An arginine projects from a strand of the SsrA-binding protein of Clostridium botulinum, beside a loop whose backbone is open to hydrogen bonding. This surface is the target for an 88-residue minibinder. All structures and binding outcomes here come from evaluating computer-generated interfaces, not from measurement.

Target sequence: MSKKKGSNTLAENRKARHDYFIEETYEAGIELVGTEVKSIRQGKANLKDSYAEIRNGEVFVRNMHISPYEQGNIYNKDPLRDRKLLLHKSEIYKLVGFTTQQGYTLIPLSLYLKHGRVKVSLAVAKGKKNYDKRDAMLEKAAKREMDRQIKERSRY

Starting binder: MSKYILELNGYYLELDEDGALEINDGDEPFEEEGIYEALLPVYPADADEDDAYMSQYTAIIYIDEDGNFEISEEEFEKLIKRYKEDNQ

Backbone model:
Amino acid sequence: MSKKKGSNTLAENRKARHDYFIEETYEAGIELVGTEVKSIRQGKANLKDSYAEIRNGEVFVRNMHISPYEQGNIYNKDPLRDRKLLLHKSEIYKLVGFTTQQGYTLIPLSLYLKHGRVKVSLAVAKGKKNYDKRDAMLEKAAKREMDRQIKERSRY
Amino acid sequence: MSKYILELNGYYLELDEDGALEINDGDEPFEEEGIYEALLPVYPADADEDDAYMSQYTAIIYIDEDGNFEISEEEFEKLIKRYKEDNQ
Repeated sequence: MSKKKGSNTLAENRKARHDYFIEETYEAGIELVGTEVKSIRQGKANLKDSYAEIRNGEVFVRNMHISPYEQGNIYNKDPLRDRKLLLHKSEIYKLVGFTTQQGYTLIPLSLYLKHGRVKVSLAVAKGKKNYDKRDAMLEKAAKREMDRQIKERSRY
Repeated sequence: MSKYILELNGYYLELDEDGALEINDGDEPFEEEGIYEALLPVYPADADEDDAYMSQYTAIIYIDEDGNFEISEEEFEKLIKRYKEDNQ
């Protein structure tokens, strides 16, 4: 039985495209294990409420749900594990610039195939209707980071 | 014969467990010499597409002054070990 390869698009974040103003988009690689690739190709990835953050110069997507692959058993990973994205260094510098401004969030818009690889369309986004909630979430995250930096800078 | 295929920017690299590399036709190659972090699909070359697991891992590669793709034996062995731990 021959199996036809699917379309380029494997998952879409349709709510995000409705709820956000998209400032820029970037093509990113994503580290995946084999069971996750199987699940994504079956359409079992959910991008709703996922976001990316930058840690020590690297970009990670969080809250992206990839369902366990039914035949994967012990090889299945945590469906919500953080996953490393691959971008050019110049692109990461641009993302850092955006994420230090209030109101910007990094949002995966879609997963798609390119040359046999799963890729991510990553957006720099600003919310339309939930602007205050996002600002509060970003402000809370910035406050946590500021509190950590104050502790670390304490030279008493 | 077991092989692991690495694909990079439209070039198809066929690797066996000993790390042999061949460049197949694809998109226009990287021409600048240098060290790059690339996203490499990893799976056994003899695998049936429907039955095989394909992982995607980042890895360090080298492009020489002639445009040839190289991966160190150490980096290749790490990819294969990771693949086996994740998928076998």

The arginine is the target's Arg117, and the loop runs from Glu31 to Val33. The binder meets them with its third and fourth strands and the end of its helix, while one of its loops reaches the target's Lys38 and Tyr69. Each trial alters the template, meaning the best design so far, and is judged against it.

The first trial, R82P/E85R/D86N, alters the binder's helix. Arg82 forms a salt bridge with target Glu31, Glu85 grazes target Tyr75, and Asp86 pairs with target Lys77 while resting on Val33. Placed in the template, these changes shift predicted binding sharply for the worse. No reliable bound arrangement emerges. Two salt bridges are removed and proline may distort the helix, but their shares in the loss cannot be separated.

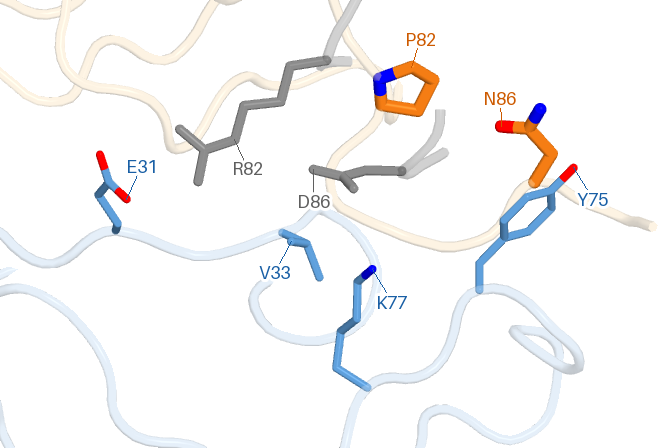
D86N and R82P laid onto the earlier pose near target Glu31, Val33 and Lys77, with old side chains gray, new ones orange and target residues blue. Only one of the repeated predictions is pictured each time, with dashes for its possible hydrogen bonds; the text follows the consensus of the predictions, so the two can differ.

The second trial is Y53F. The binder's Tyr53, in a loop, lies against target Gly34, Thr35, Lys38 and Tyr69 and hydrogen-bonds to the backbone of Gln71. The change reads as a gain for predicted binding. Phenylalanine keeps the packing and gives up the hydrogen bond, suggesting that the ring does the useful work and the hydroxyl may not repay the cost of shedding water. Y53F enters the template.

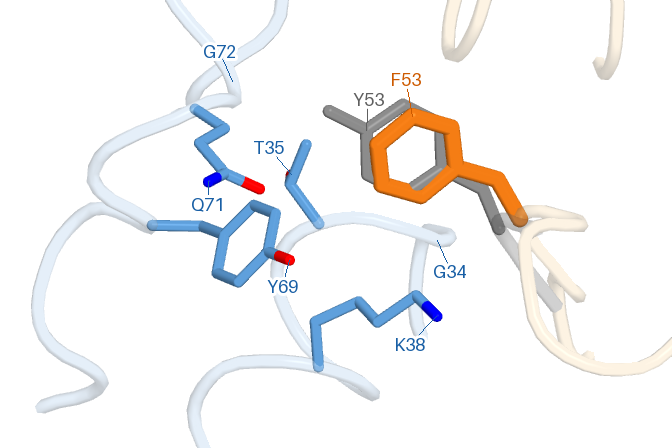
Y53F among target Gly34, Thr35, Lys38, Tyr69 and Gln71.

In D27N/L39S/Q56E, the binder's loop residue Asp27 has no steady partner, and Leu39, on the third strand, rests on target Gly29. Gln56, on the fourth, hydrogen-bonds to the backbone of target Ile30, Leu32 and Val118 and lies against Arg117. This variant is predicted to be a much weaker binder than the template. Asn27 remains unengaged, and Ser39 makes a backbone hydrogen bond to target Arg117. Glu56 gains a salt bridge with that arginine but loses the Ile30 and Val118 bonds, while binder Arg82 comes near the like charge of target Arg81. The new polar contacts apparently cannot offset the combined costs.

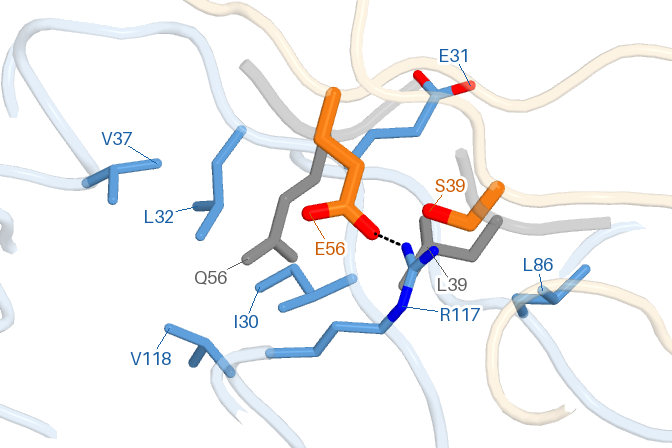
Q56E and L39S with target Ile30, Leu32, Arg117 and Val118.

D86L changes only the helix aspartate that touches target Val33 and pairs with Lys77. The mutant looks like a large step backward in the predictions, and it cannot be placed on the target with confidence. Leucine might suit a valine neighbor, but it offers nothing to the lysine's charge, which probably matters here.

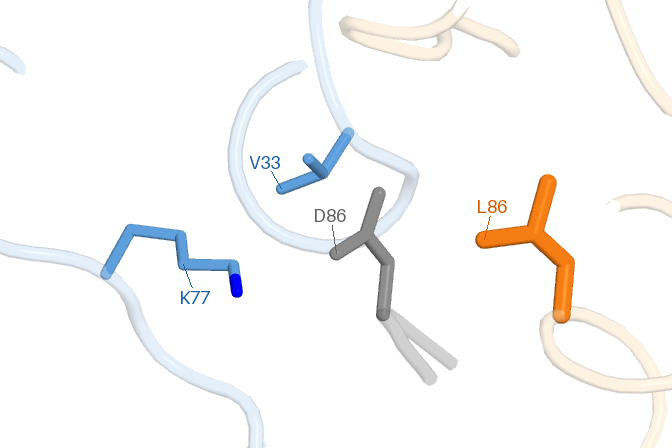
D86L laid onto the earlier pose beside target Val33 and Lys77.

L21D/N24Y/S55A involves two binder loop residues, Leu21 and Asn24, which brush target His88 and Lys89 respectively. Ser55, on the fourth strand, touches target Val33 and hydrogen-bonds to the Gly34 backbone. Introduced into the template, the set shifts computed binding unfavorably. Neither new loop residue holds a contact, and Ala55 keeps only the packing on Val33. The trial does not show which change is responsible.

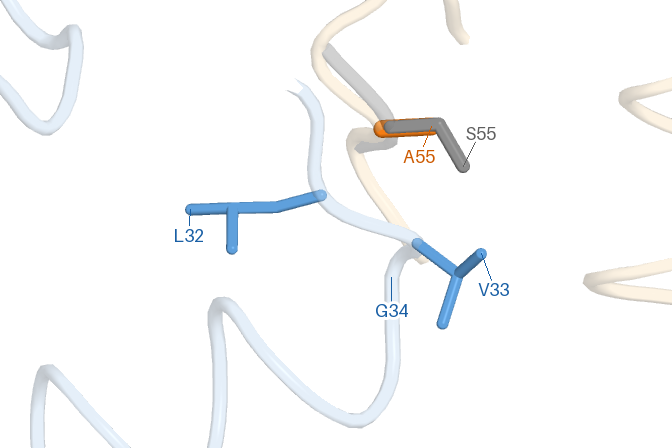
S55A beside target Leu32, Val33 and Gly34.

L21Q alone replaces the leucine that skims target His88. For predicted binding, it amounts to a non-event. Gln21 settles against target Leu86, Leu87 and His88, bonding to the backbone of the latter two. Elsewhere, binder Asp18 gains a hydrogen bond to target Lys119, and binder Gln88 loses one to target Tyr75. Added contacts need not make a better design, and the template stays as it is.

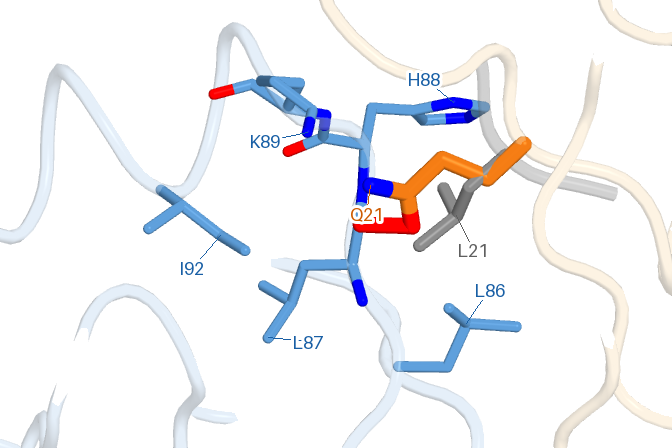
L21Q with target Leu86, Leu87 and His88.

D86E lengthens the binder's acidic partner for target Lys77 by one methylene group. The variant is expected to bind more weakly than the template. Glu86 still touches target Val33 and Lys77, but the salt bridge is gone, as are binder Ser55's contacts with target Val33 and Gly34. Together with D86L, this suggests that the position needs both the charge and the short reach of aspartate.

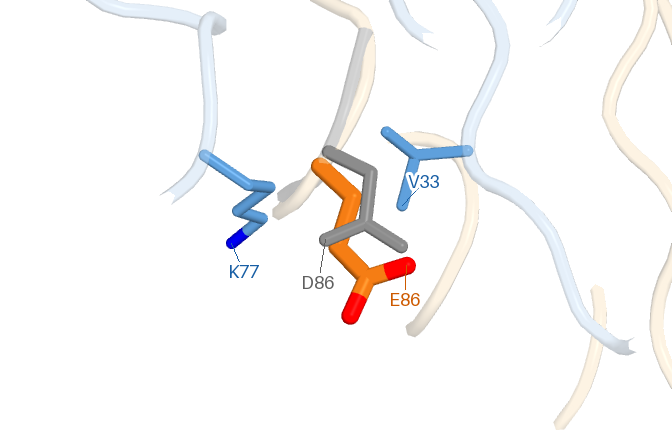
D86E beside target Val33 and Lys77.

In P41A/M54E/S55A, the binder's Pro41, on the third strand, rests on target Arg117, and loop residue Met54 lightly touches target Gly34, Val37 and Gly116. Ser55 meets target Val33 and Gly34 as before. The mutant looks like an improvement in modelled binding. Ala41 and Ala55 preserve the packing, Glu54 remains marginal, and the serine's hydrogen bond disappears, so the contacts do not explain the gain. Since S55A has appeared in both a losing and a winning set, that bond seems dispensable, at least in this setting. All three changes join the template.

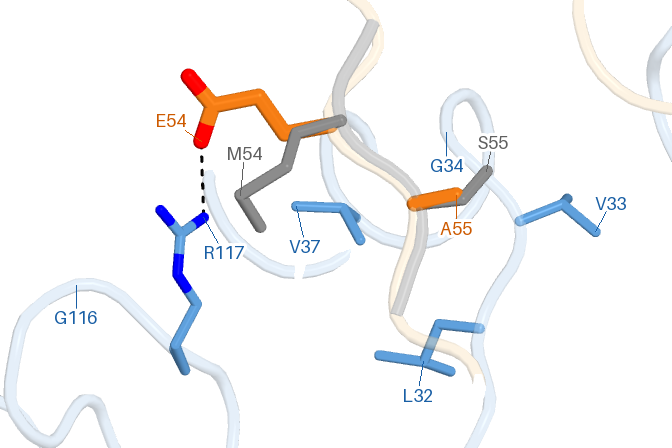
S55A and M54E near target Val33, Gly34, Val37 and Gly116.

L21Q/I23N alters two binder loop residues, neither of which steadily contacts the target in the current template. The pair leaves predicted binding about where it was. Neither amide finds a partner, consistent with side chains facing solvent, and the changes are not kept.

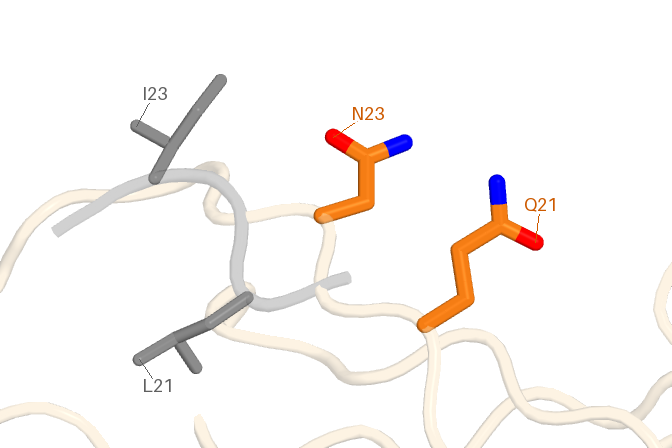
L21Q and I23N, with the old binder laid onto the new pose and no target residue close enough to draw.

Q56E now appears alone. The binder's Gln56 nestles among target Leu32, Arg117 and Val118, its side chain bonding to the backbone of Ile30 and Val118. The computed result is a loss for binding. Glu56 retains only the backbone-to-backbone bond with target Leu32. The likely reason is that an amide can donate hydrogen bonds to backbone carbonyls, whereas a carboxylate of nearly identical shape cannot.

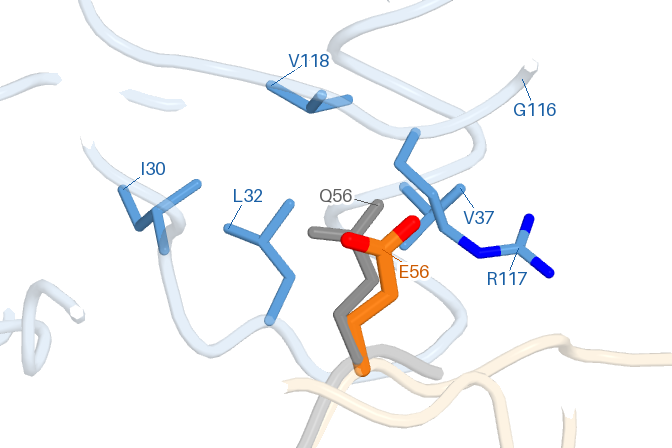
Q56E among target Ile30, Leu32, Arg117 and Val118.

Q56F puts an aromatic ring in place of the same amide between target Ile30 and Val118. This variant is predicted to bind far more weakly than the template, and no dependable pose is found. Phenylalanine cannot supply the side-chain hydrogen bonds and is probably too bulky for the space.

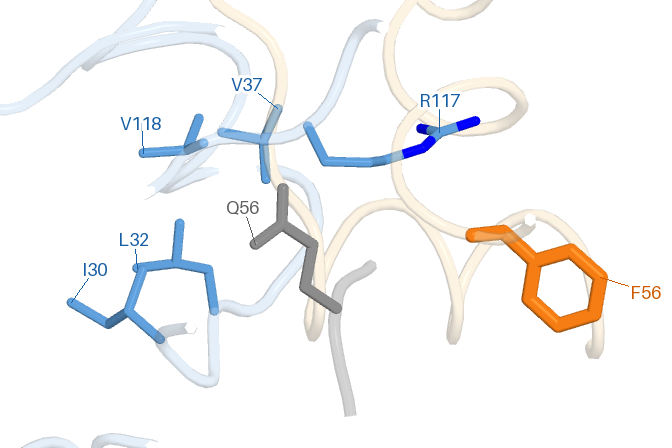
Q56F laid onto the earlier pose among target Ile30, Leu32, Arg117 and Val118.

R82H replaces the helix arginine that pairs with target Glu31. In the predictions, the mutant looks like a major setback. Its placement on the target is uncertain, but histidine is shorter and mostly uncharged at neutral pH, so it probably cannot maintain the salt bridge. That reading also fits the earlier set containing R82P.

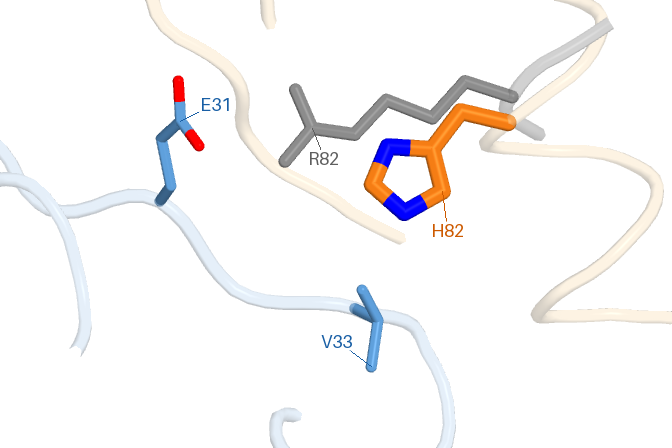
R82H near target Glu31 and Val33.

E37R reverses a charge on the binder's third strand, where Glu37 pairs with target Lys84 and leans on Leu86. In the template, it moves predicted binding in the unfavorable direction. Arg37 keeps the Leu86 contact and finds a salt bridge with target Glu58, but it sits close to the positive Lys84, which loses its contacts with binder Thr58. The original pair may be worth more because it holds the lysine in place for a neighbor.

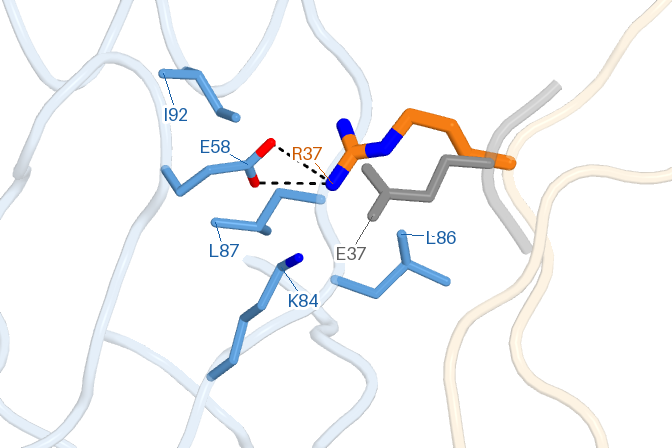
E37R with target Glu58, Lys84 and Leu86.

D27W/A55W introduces two tryptophans. In this template, binder Asp27 hydrogen-bonds to target His115, and Ala55 sits against target Val33. The pair registers as a heavy loss for predicted binding, with no trustworthy model of the complex. Crowding at position 55, next to binder Gln56, is a plausible cause, although neither tryptophan is tested alone.

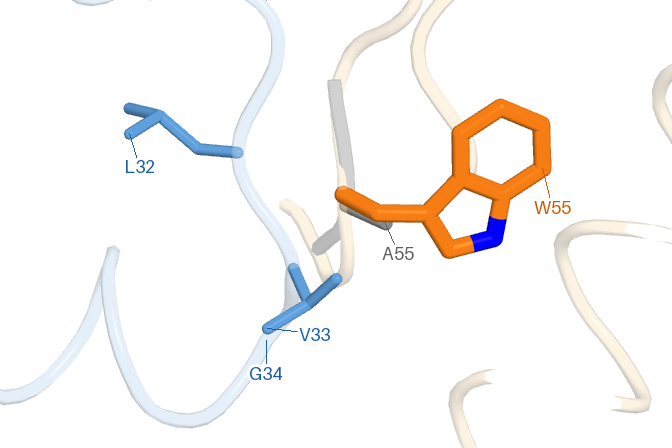
A55W beside target Leu32, Val33 and Gly34.

In E7Q/L39R/Q88M, the binder's first-strand Glu7 grazes target Arg117, Leu39 covers target Gly29, and the terminal Gln88 bonds through its backbone to target Tyr75. The variant is computed to be a far weaker binder than the template. Gln7 has no steady contact, Met88 keeps the backbone bond, and Arg39 reaches target Leu86 while approaching the positive Lys119. Binder Glu37 loses its hold on Leu86, and binder Thr58 its hold on target Lys84. Repulsion and displaced neighbors may outweigh the salt bridges gained elsewhere.

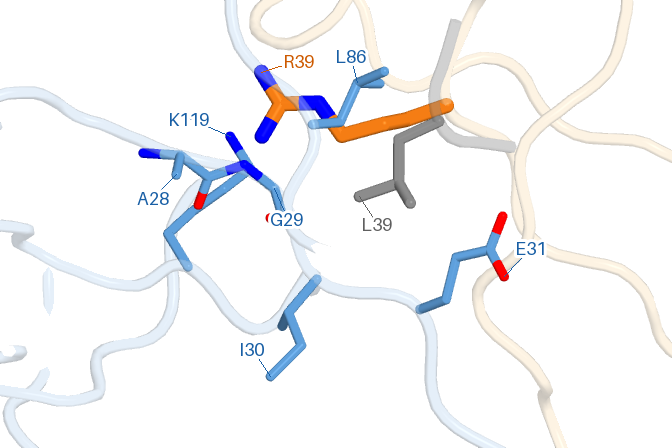
L39R with target Gly29, Leu86 and Lys119.

L21Q/D50E combines two binder loop changes. Leu21 has no steady partner, and Asp50 bonds through its backbone to target Lys38. This mutant looks like a step forward in predicted binding. Glu50 keeps that bond, and Gln21 lies against target Leu86, Leu87 and His88. Binder Asp16, Ala20 and Asp27 also gain polar contacts with target Lys119, His88 and Ser90 respectively. Closer engagement of these loops may explain the gain, but L21Q was neutral in an earlier template and D50E is untested alone, so the credit belongs to the pair. Both are carried forward.

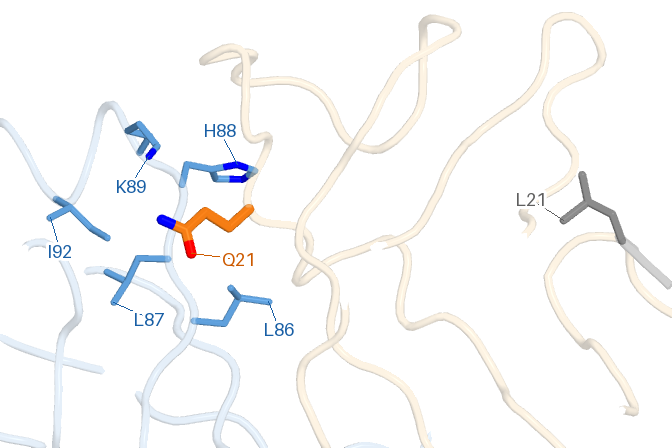
L21Q near target Leu86, Leu87 and His88, with the old binder laid onto the new pose.

D18A/N87I removes two polar side chains. The binder's loop residue Asp18 skirts target Glu27, Lys114, His115 and Lys119, while Asn87, in the helix, hydrogen-bonds to the backbone of target Gly34. Placed in the template, the pair lowers expected binding. Ala18 rests on target Lys114 and His115, but Ile87 only brushes Gly34 and Thr35, and the bonds just gained by binder Ala20 and Asp27 disappear. Lost hydrogen bonding at either site could be responsible.

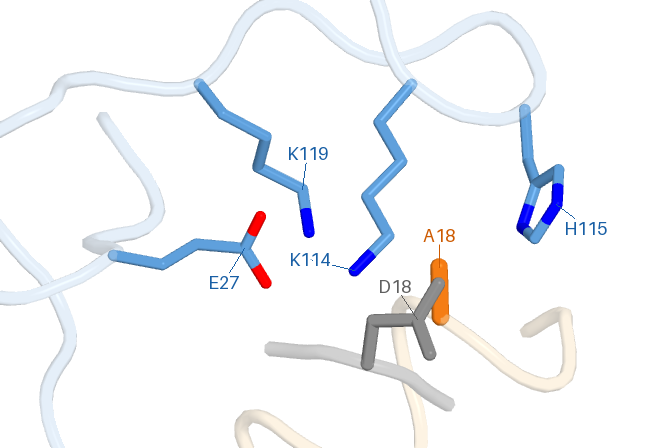
D18A among target Glu27, Lys114, His115 and Lys119.

In E22Y/F53Y/N87D, the binder's loop residue Glu22 just reaches target Lys89, Phe53 lies against target Gly34, Thr35, Lys38 and Tyr69, and Asn87 bonds to the Gly34 backbone. The set comes out as a loss for predicted binding. Tyr22 finds no partner, Tyr53 keeps the packing, and Asp87 keeps the hydrogen bond. The pose shifts, however, and binder Glu14 and Asp16 lose their salt bridges to target Arg117 and Lys119, although binder Glu7 gains one to Arg117. The result agrees with the earlier preference for phenylalanine without isolating it.

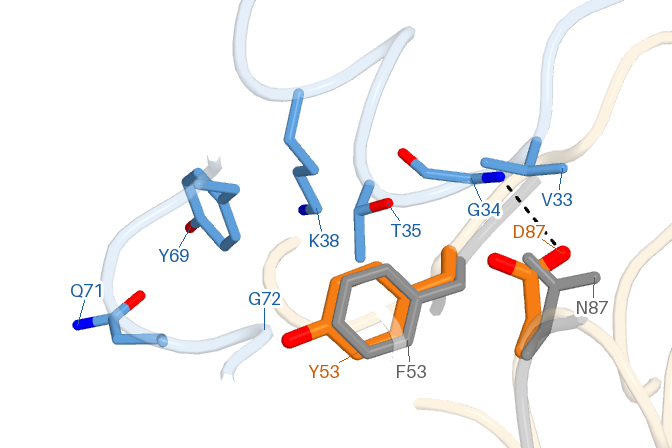
F53Y and N87D with target Val33, Gly34, Thr35, Lys38 and Tyr69.

The best design overall is therefore L21Q/P41A/D50E/Y53F/M54E/S55A. It is predicted to bind far better than the starting binder, and its interface is modelled with confidence.

Final binder: MSKYILELNGYYLELDEDGAQEINDGDEPFEEEGIYEALLAVYPADADEEDAFEAQYTAIIYIDEDGNFEISEEEFEKLIKRYKEDNQ

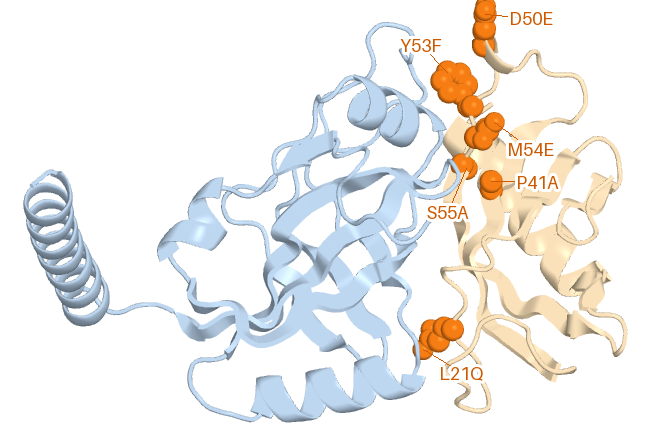
The final complex, with the target pale blue, the binder pale orange and side chains that differ from the start shown as orange spheres.

Against this target, the predictions favor a precisely matched polar core. Binder position 56 calls for glutamine, whose amide bonds to the target backbone beside Arg117. Around it, binder Arg82, Asp86 and Glu37 pair with target Glu31, Lys77 and Lys84, and side-chain length appears to matter along with charge. Binder Thr58, never varied, links target Glu31 and Lys84.

Toward the edges, the predictions favor phenylalanine at binder position 53 and a small residue at 55. With less certainty, because the evidence comes from combined changes, they favor leucine at 39, asparagine at 87, alanine at 41 with glutamate at 54, and glutamine at 21 with glutamate at 50. They weigh against an acid or a ring at 56, bulk at 55, positive charge at 37 or 39 near the target's lysines, and substitutions that break the salt bridges of the binder's helix.